User: The target is a sensor histidine kinase from Clostridium beijerinckii, possibly just one domain: MLNLSNYFRATLEIEGDFSTLKKELALIKAYVAIEQARFSNRLEVKFLIDDNLLDIKFPILVLQPIVENSIKHGILKKINGGIVTISIRNDENDVSIEISDNGVGFENADESLSTGLGLKNINNRLRLLYGESYSLNIVSSNNGSSVNFNIPK

The starting design is a 66-residue minibinder: MKLLKAWRYEGFIIQLLIDDDGNYYLKARDEEDPDGKPNVIRVSEETARQVEKMLDYNGDPVEASV

Folding the sequences together gives this model.
């Protein structure tokens, strides 16, 4: 959502490159609530979050664009709608993040990184912040899509 | 149920409401479907506060009506 991105950018001018997971999730929950009110039962969103991670330092402008893509380009393009699942869990030395949906998906995951659905910029930011081994993994089919990545603890 | 604030946002009128027990709700009505049934969802106080900030920034305030 273009206007929410502007709101988020205005907030970030105060906080730099990082926020907390709790703050990032609060913004996403507000966006989800607005879209659920507008589109009713066509949009279900599940949050599967390890609560001990809420206070971790979390990169800005990473989670929101991925969630927006799942809703706008996955779920709301499907007549009967569907489900977005946001999973954030401990994974050994990392935090594992996955945003998955059962929407329309896209046939060319490599093209998504190159076409600028914002994912290329996110991929570049993760590499800049955490090193070359931290990047997005994207899986898509006619039955939905999944975007997953790790950040270090 | 008391109306706290309302906005026009992307073709919808969105209302933030509170009941006598202090529970918050969002109500949305499509301006291009005036005879349609508006949708109402319950939200936490934290979510209500964030929604208000976002719509104050991104939406157009409208006069309250019940």
């Amino acid at each position: 959502m273009l206007n929410l991105s502007n709101y988020f950018r205005a907030t970030l001018e105060i906080e730099g490159d990082f926020s907390t997971l709790k703050k990032e999730l609060a913004l996403i929950k507000a966006y989800v609530a607005i879209e659920q009110a507008r589109f009713s039962n066509r949009l279900e969103v599940k949050f599967l979050i390890d609560d001990n991670l809420l206070d971790i330092k979390f990169p800005i402008l990473v989670l929101q664009p991925i969630v927006e893509n799942s809703i706008k380009h996955g779920i709301l393009k499907k007549i009967n709608g569907g489900i977005v699942t946001i999973s954030i869990r401990n994974d050994e030395n990392d935090v594992s993040i996955e945003i998955s949906d059962n929407g329309v998906g896209f046939e060319n995951a490599d093209e998504s990184l190159s076409t600028g659905l914002g994912l290329k910029n996110i991929n570049n930011r993760l590499r800049l912040l955490y090193g070359e081994s931290y990047s997005l993994n994207i899986v898509s089919s006619n039955n939905g899509s999944s975007v997953n990545f790790n950040i270090p603890k | 149920m008391k109306l706290l604030k309302a906005w026009r946002y992307e073709g919808f009128i969105i209302q933030l409401l509170i009941d006598d027990d202090g529970n918050y709700y969002l109500k949305a009505r499509d301006e291009e479907d005036p005879d349609g049934k508006p949708n109402v969802i319950r939200v936490s106080e934290e979510t209500a506060r964030q929604v208000e900030k976002m719509l104050d920034y991104n939406g157009d305030p409208v006069e309250a009506s019940v």

How does it sit?

Reply: All structures and outcomes here are computed predictions, not measurements. The binder lays strands and a helix against a mostly helical surface. On the strand side, its Tyr9, Phe12, Ile14 and loop residue Glu10 surround target Arg38, while Leu26, Ala28, Asn39 and Ile41 cover the target from Ala33 to Ser40. On its helix, Val51, Met54 and Leu55 meet a greasy target patch including Leu27, Ala30 and Ile34, flanked by binder Gln50 and Tyr57.

User: Each round edits the binder and compares it with the best design so far, the reference. True or false: phenylalanine in place of Lys53, with leucine in place of Tyr57, would favor binding.

Reply: False; the pair is predicted to disfavor it. Phe53 reaches target Ala10, but Leu57 loses the tyrosine's packing on target Asn6 and Tyr7, a plausible cost. Meanwhile, binder Glu10 gains a salt bridge to target Lys72 but nears the like-charged Glu35.

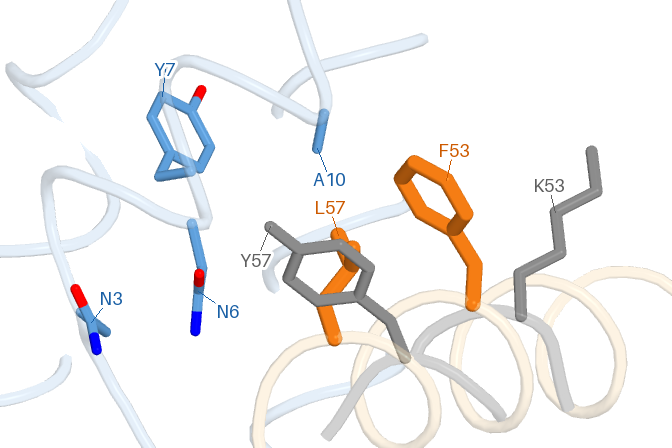
Leu57 and Phe53 near target Asn6, Tyr7 and Ala10, with old side chains gray, new ones orange and target residues blue. In every panel, a dashed line is a polar contact in that particular model; the text counts only contacts that most of the models share.

User: Do leucine in place of Tyr9 and glutamine in place of Glu10 hurt binding?

Reply: Yes, in the prediction. Tyr9 rests on target Met1, Ile34 and Arg38, whereas leucine only grazes the latter two. Gln10 touches Met1 and hydrogen-bonds to Arg38 but cannot form a salt bridge. Either loss could matter.

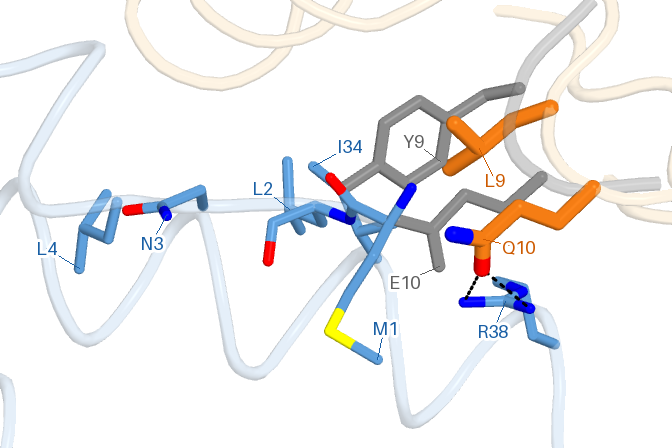
Leu9 and Gln10 near target Met1, Ile34 and Arg38.

User: How do valine in place of Ala28, glutamate in place of Asn39 and histidine in place of Met54 affect the bound state?

Reply: It is predicted to be greatly destabilised, with no reliable pose. Valine may crowd target Ala37, glutamate may disrupt Asn39's bond to that residue's backbone, and polar histidine may suit Met54's greasy patch poorly.

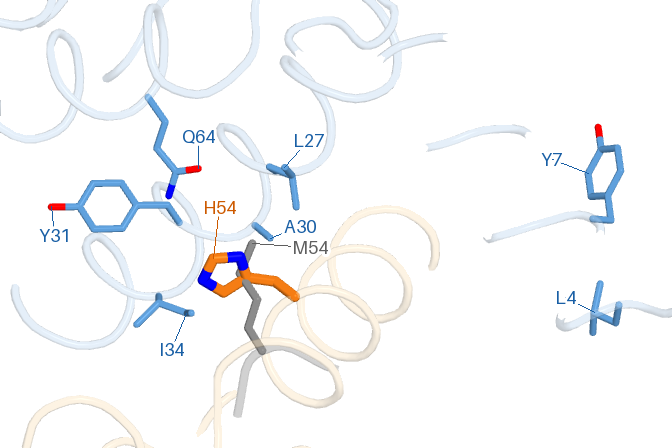
Histidine in place of Met54, near target Tyr7, Leu27 and Ile34.

User: Are aspartate in place of Glu10, histidine in place of Asn39 and leucine in place of Tyr57 an improvement?

Reply: No, a predicted regression. Asp10 keeps the salt bridge to target Arg38, His39 bonds to the backbone of target Ala37 and Arg38, and both His39 and binder Phe12 reach target Phe39. But Leu57 trades target Asn6 and Tyr7 for Thr11, so the missing tyrosine is again a suspect.

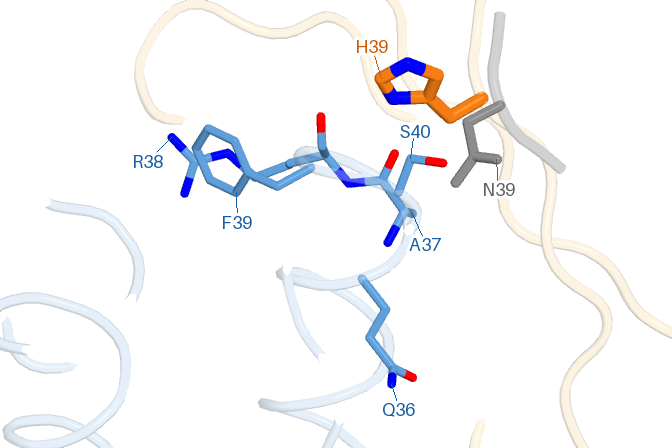
Histidine in place of Asn39, near target Ala37, Arg38 and Phe39.

User: True or false: alanine in place of Val43, with methionine in place of Lys53, would favor binding.

Reply: False; modelled binding worsens. The binder's loop loses a faint touch on target Ala33, and Met53 brushes target Tyr7 just as lysine does. These small differences hardly explain the result.

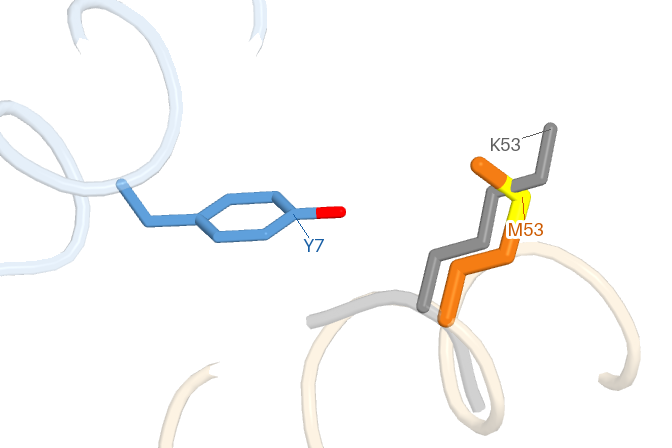
Methionine in place of Lys53, beside target Tyr7.

User: Do glutamine in place of Ala28, leucine in place of Gln50 and glutamine in place of Asn58 hurt binding?

Reply: Yes, severely, by the prediction, and the pose becomes uncertain. In the reference, Gln50 rests on target Ala26 and Asn58 skims the target's N-terminal stretch. Ala28 lies against target Ala37, where glutamine may not fit, though no edit is isolated.

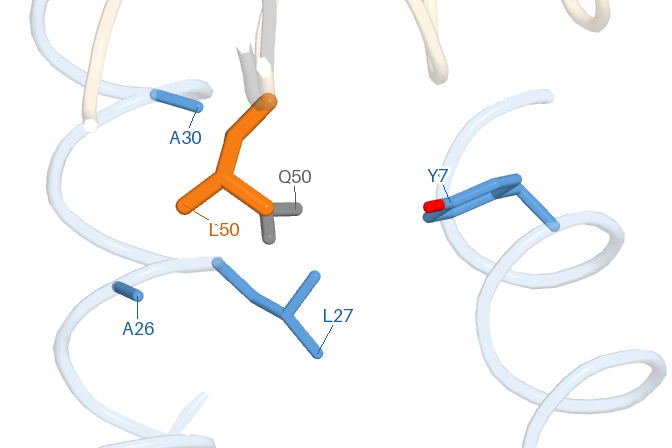
Leucine in place of Gln50, overlaid on the earlier pose near target Ala26 and Leu27.

User: What does tyrosine in place of Val51 do to the bound state?

Reply: It is predicted to be strongly destabilised, leaving no trustworthy pose. Valine nestles against target Ala30 and Ile34, and a bulky ring probably cannot fit between these closely packed helices.

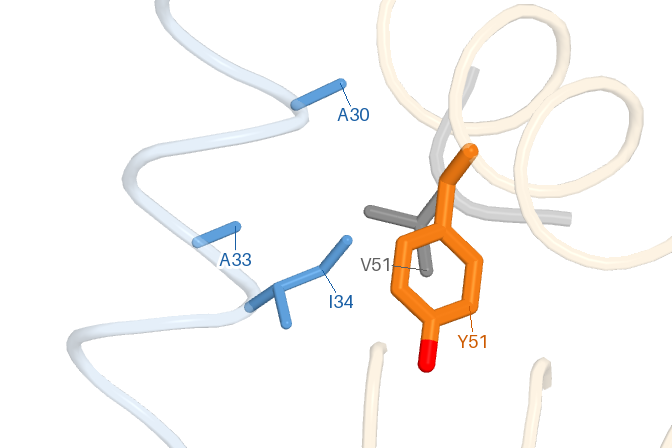
Tyrosine in place of Val51, near target Ala30 and Ile34.

User: Are proline in place of Ile14 and glutamine in place of Glu46 an improvement?

Reply: No, a large predicted regression, without a dependable pose. Glu46 only grazes target Lys22 and Ala26. Ile14 supports target Arg38 from a strand, which proline, lacking a backbone NH, could distort.

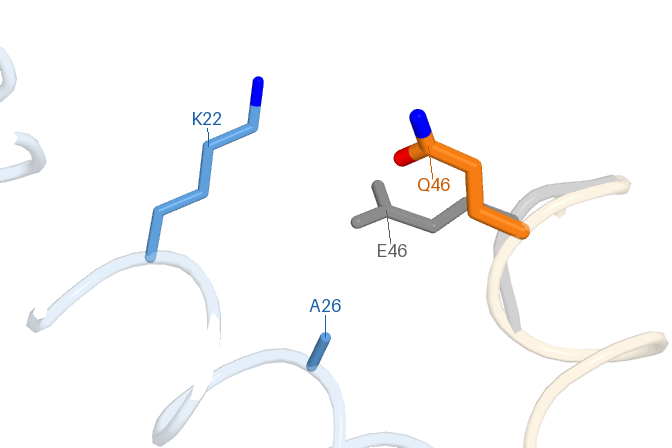
Glutamine in place of Glu46, overlaid on the earlier pose near target Lys22 and Ala26.

User: True or false: asparagine in place of Leu26, with phenylalanine in place of Tyr57, would favor binding.

Reply: False; predicted binding is far worse and the placement unclear. Phenylalanine keeps the ring that meets target Tyr7, so the likelier problem is a polar amide where Leu26 covers target Ala33.

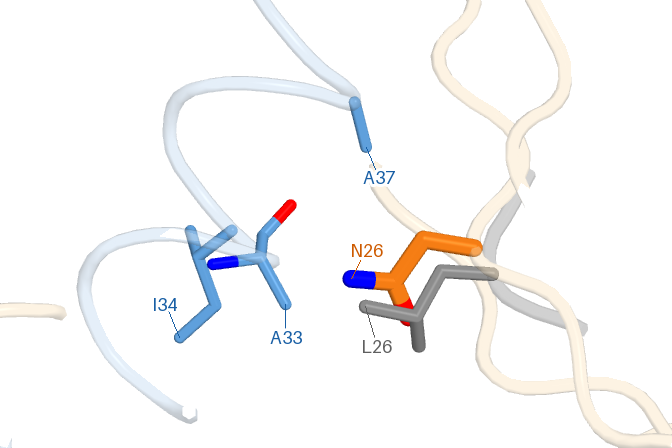
Asparagine in place of Leu26, overlaid on the earlier pose near target Ala33 and Ala37.

User: Do methionine in place of Leu26, isoleucine in place of Lys53 and serine in place of Tyr57 hurt binding?

Reply: Yes, in the model, and the binder sits differently. Met26 meets target Ala30 and Ile34 instead of Ala33, while Ile53 and Ser57 make no lasting contact. Losing Tyr57's packing may contribute.

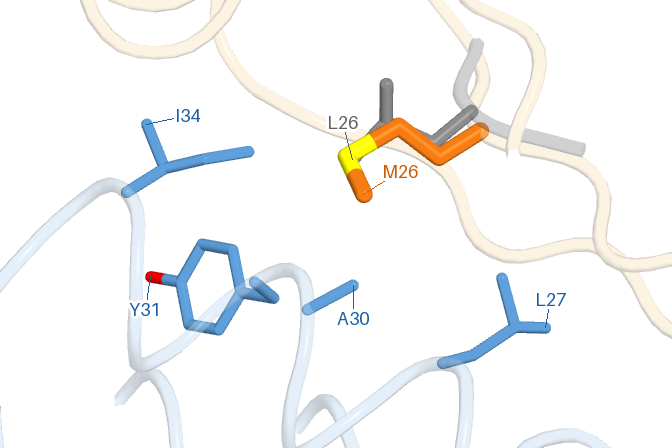
Methionine in place of Leu26 near target Ala30 and Ile34, with the old binder overlaid on the new pose.

User: How does alanine in place of Glu32 affect the bound state?

Reply: It is predicted to be stabilised, and this becomes the reference. Neither side chain at this loop position steadily touches the target, so contacts do not explain the gain.

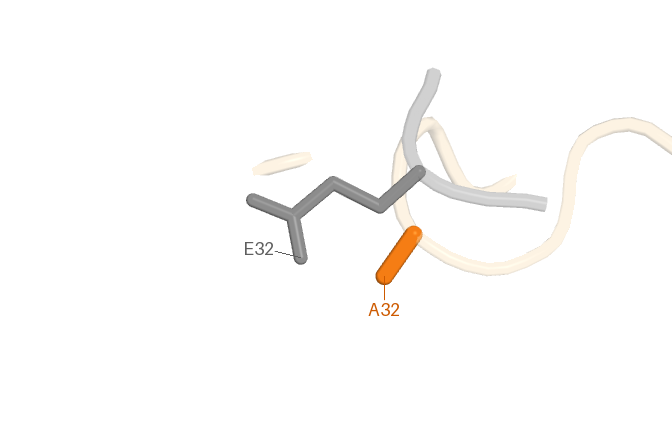
Alanine in place of Glu32, with no target residue close enough to draw.

User: Is alanine in place of Ile14 an improvement?

Reply: No, a large predicted regression, with no credible pose. Isoleucine packs against target Arg38, and a methyl group probably leaves a gap there or weakens the binder's sheet.

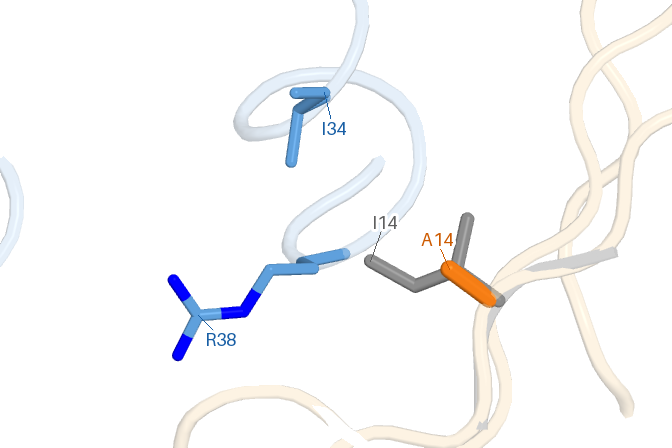
Alanine in place of Ile14, overlaid on the earlier pose near target Ile34 and Arg38.

User: True or false: aspartate in place of Glu10, leucine in place of Val51 and phenylalanine in place of Leu55 would favor binding.

Reply: False; they are predicted to disfavor it strongly. Shorter Asp10 keeps target Arg38 but loses the salt bridge to Lys72. Leu51 and Phe55 keep their partners, yet binder Ile14 leaves target Arg38 and binder Met54 leaves target Ile34. The added bulk may pry the surfaces apart.

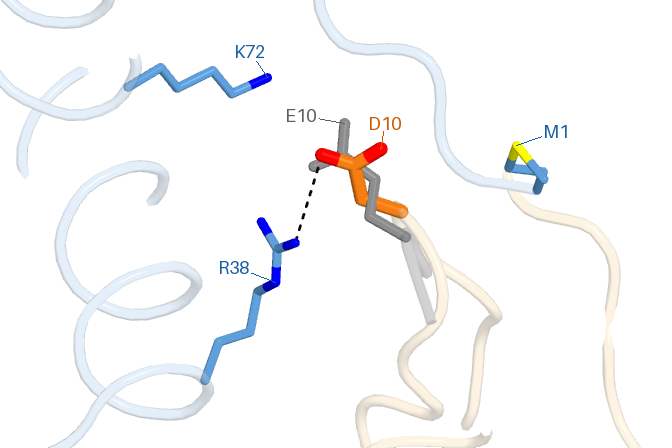
Aspartate in place of Glu10, near target Arg38 and Lys72.

User: Do tyrosine in place of Lys53 and leucine in place of Met54 hurt binding?

Reply: Yes, they are expected to. Tyr53 finds no steady partner. Leu54 holds target Ala30, Tyr31 and Ile34 but loses Leu4, Tyr7 and Leu27, suggesting that methionine's flexible length spans the patch better.

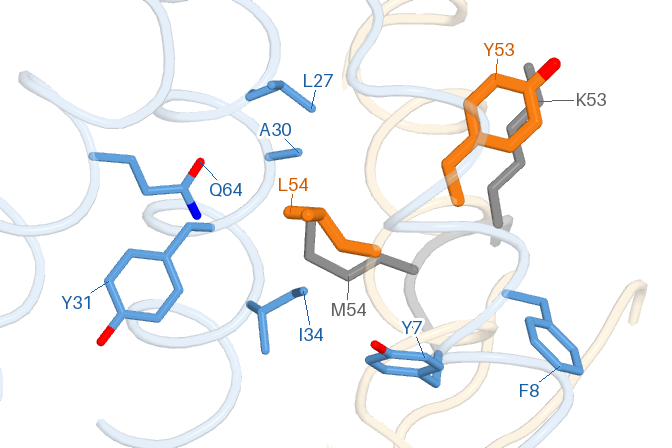
Leu54 and Tyr53 near target Tyr7, Leu27 and Ile34.

User: What do leucine in place of Asn39 and arginine in place of Lys53 do to the bound state?

Reply: It is predicted to be greatly destabilised, with the pose in doubt. Arginine keeps the charge at a marginal position, while leucine's side chain cannot replace Asn39's hydrogen bond to the backbone of target Ala37, the likelier cost.

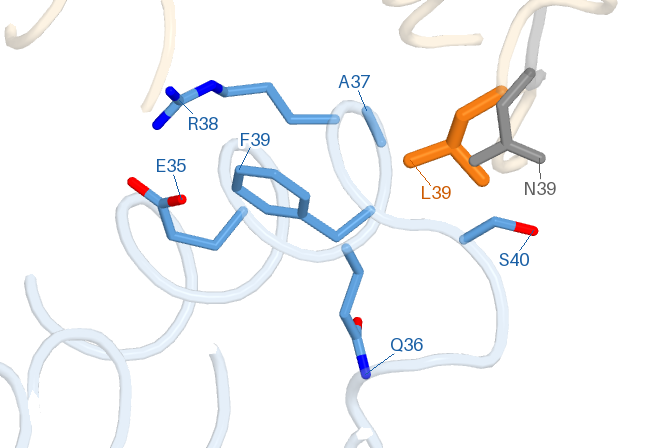
Leucine in place of Asn39, overlaid on the earlier pose near target Ala37 and Ser40.

User: Are alanine in place of Leu26, valine in place of Ile41 and glutamate in place of Lys53 an improvement?

Reply: No, a large predicted regression. Both shortened strand residues lose target Ala33, and Ala26 only skims target Ala37. Glu53 gains a hydrogen bond to target Tyr7, apparently too little to offset the lost packing.

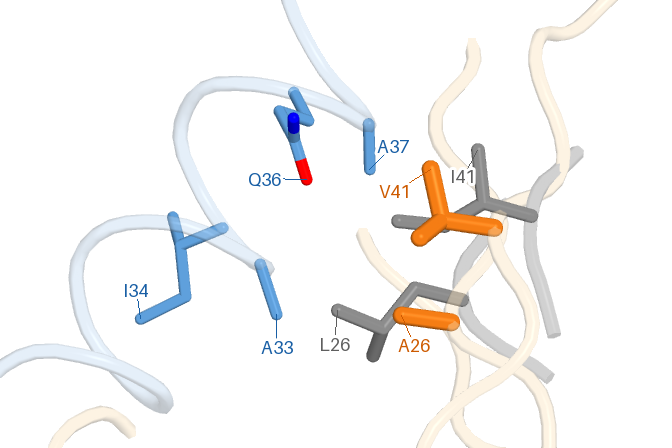
Val41 and Ala26 near target Ala33, Gln36 and Ala37.

User: True or false: glycine in place of Glu10 would favor binding.

Reply: False; computed binding is far worse. The backbone hydrogen bond to target Arg38 survives, but the salt bridges to Arg38 and Lys72 vanish. That charge pairing apparently outweighs any repulsion from target Glu35, though glycine may also loosen the loop.

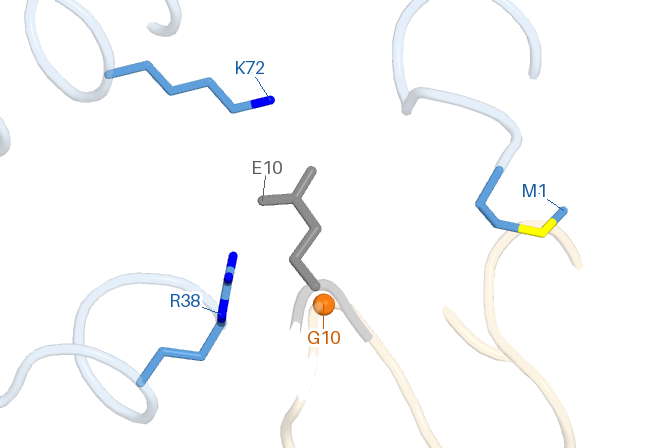
Glycine in place of Glu10, near target Arg38 and Lys72.

User: Do glutamate in place of Gln50 and glutamate in place of Asp60 hurt binding?

Reply: No, they are predicted to help, giving a new reference. Glu50 packs against target Leu27, which the glutamine merely brushes here, while binder Met54 loses that contact. Position 60 has no steady partner either way, so the cause is unclear.

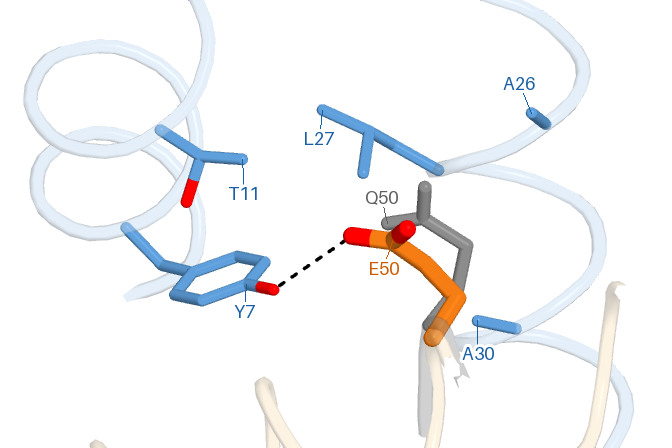
Glutamate in place of Gln50, near target Ala26, Leu27 and Ala30.

User: How do methionine in place of Gln15, glutamine in place of Glu50 and leucine in place of Asn58 affect the bound state?

Reply: It is predicted to be stabilised, and all three carry forward. Leu58 packs on target Asn3 and Leu4 instead of Leu2, which binder Tyr57 picks up. Met15 makes no lasting contact, and Gln50 resumes its light touches. Extra nonpolar packing by Leu58 is a plausible reason, though it is not isolated.

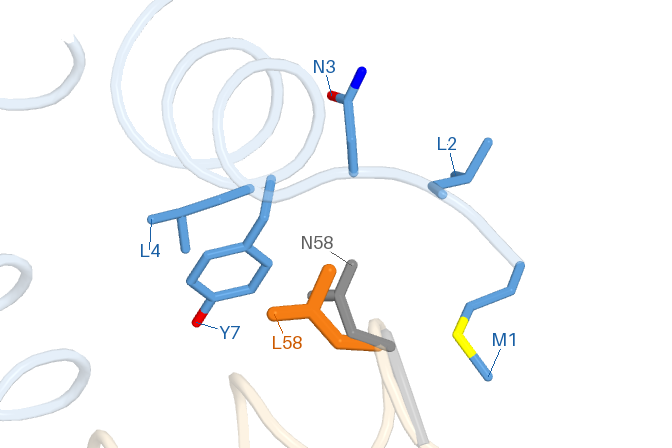
Leucine in place of Asn58, near target Leu2, Asn3 and Leu4.

User: Which design is best overall?

Reply: The one from that round: MKLLKAWRYEGFIIMLLIDDDGNYYLKARDEADPDGKPNVIRVSEETARQVEKMLDYLGEPVEASV

It differs from the start by Met15, Ala32, Leu58 and Glu60. Its predicted binding is far better, and its interface is modelled with confidence.

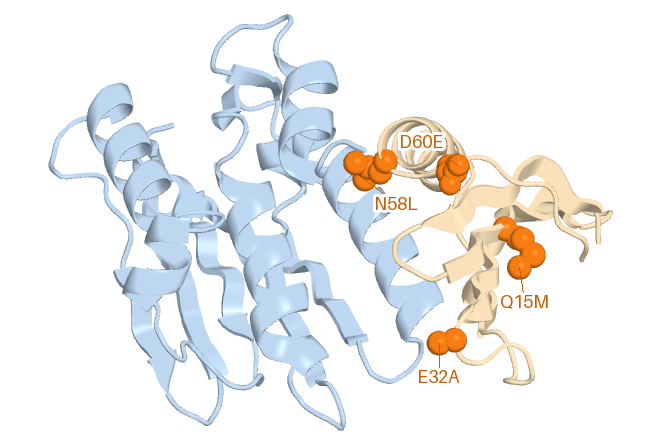
The final complex, target pale blue and binder pale orange, with side chains changed from the start as orange spheres.

User: What does this target want from a binder?

Reply: The predictions favor enclosing target Arg38 with the binder's Tyr9, Phe12 and Ile14, plus a glutamate at position 10 that also reaches target Lys72. Over target Ala33 and Ala37, they favor full-sized aliphatic residues at binder positions 26 and 41, a small one at 28, and a backbone hydrogen-bond donor such as asparagine at 39.

On the binder's helix, they favor compact Val51 and Leu55 against target Ile34, flexible Met54 across the greasy patch, and Tyr57 and Leu58 against the target's N-terminal stretch.

They most clearly disfavor tyrosine at binder position 51, alanine at 14 and glycine at 10, each tested alone. From combined edits, and so less certainly, they also argue against enlarging Ala28, shrinking Leu26 or making it polar, putting a nonpolar residue at 39, and removing the ring at 57.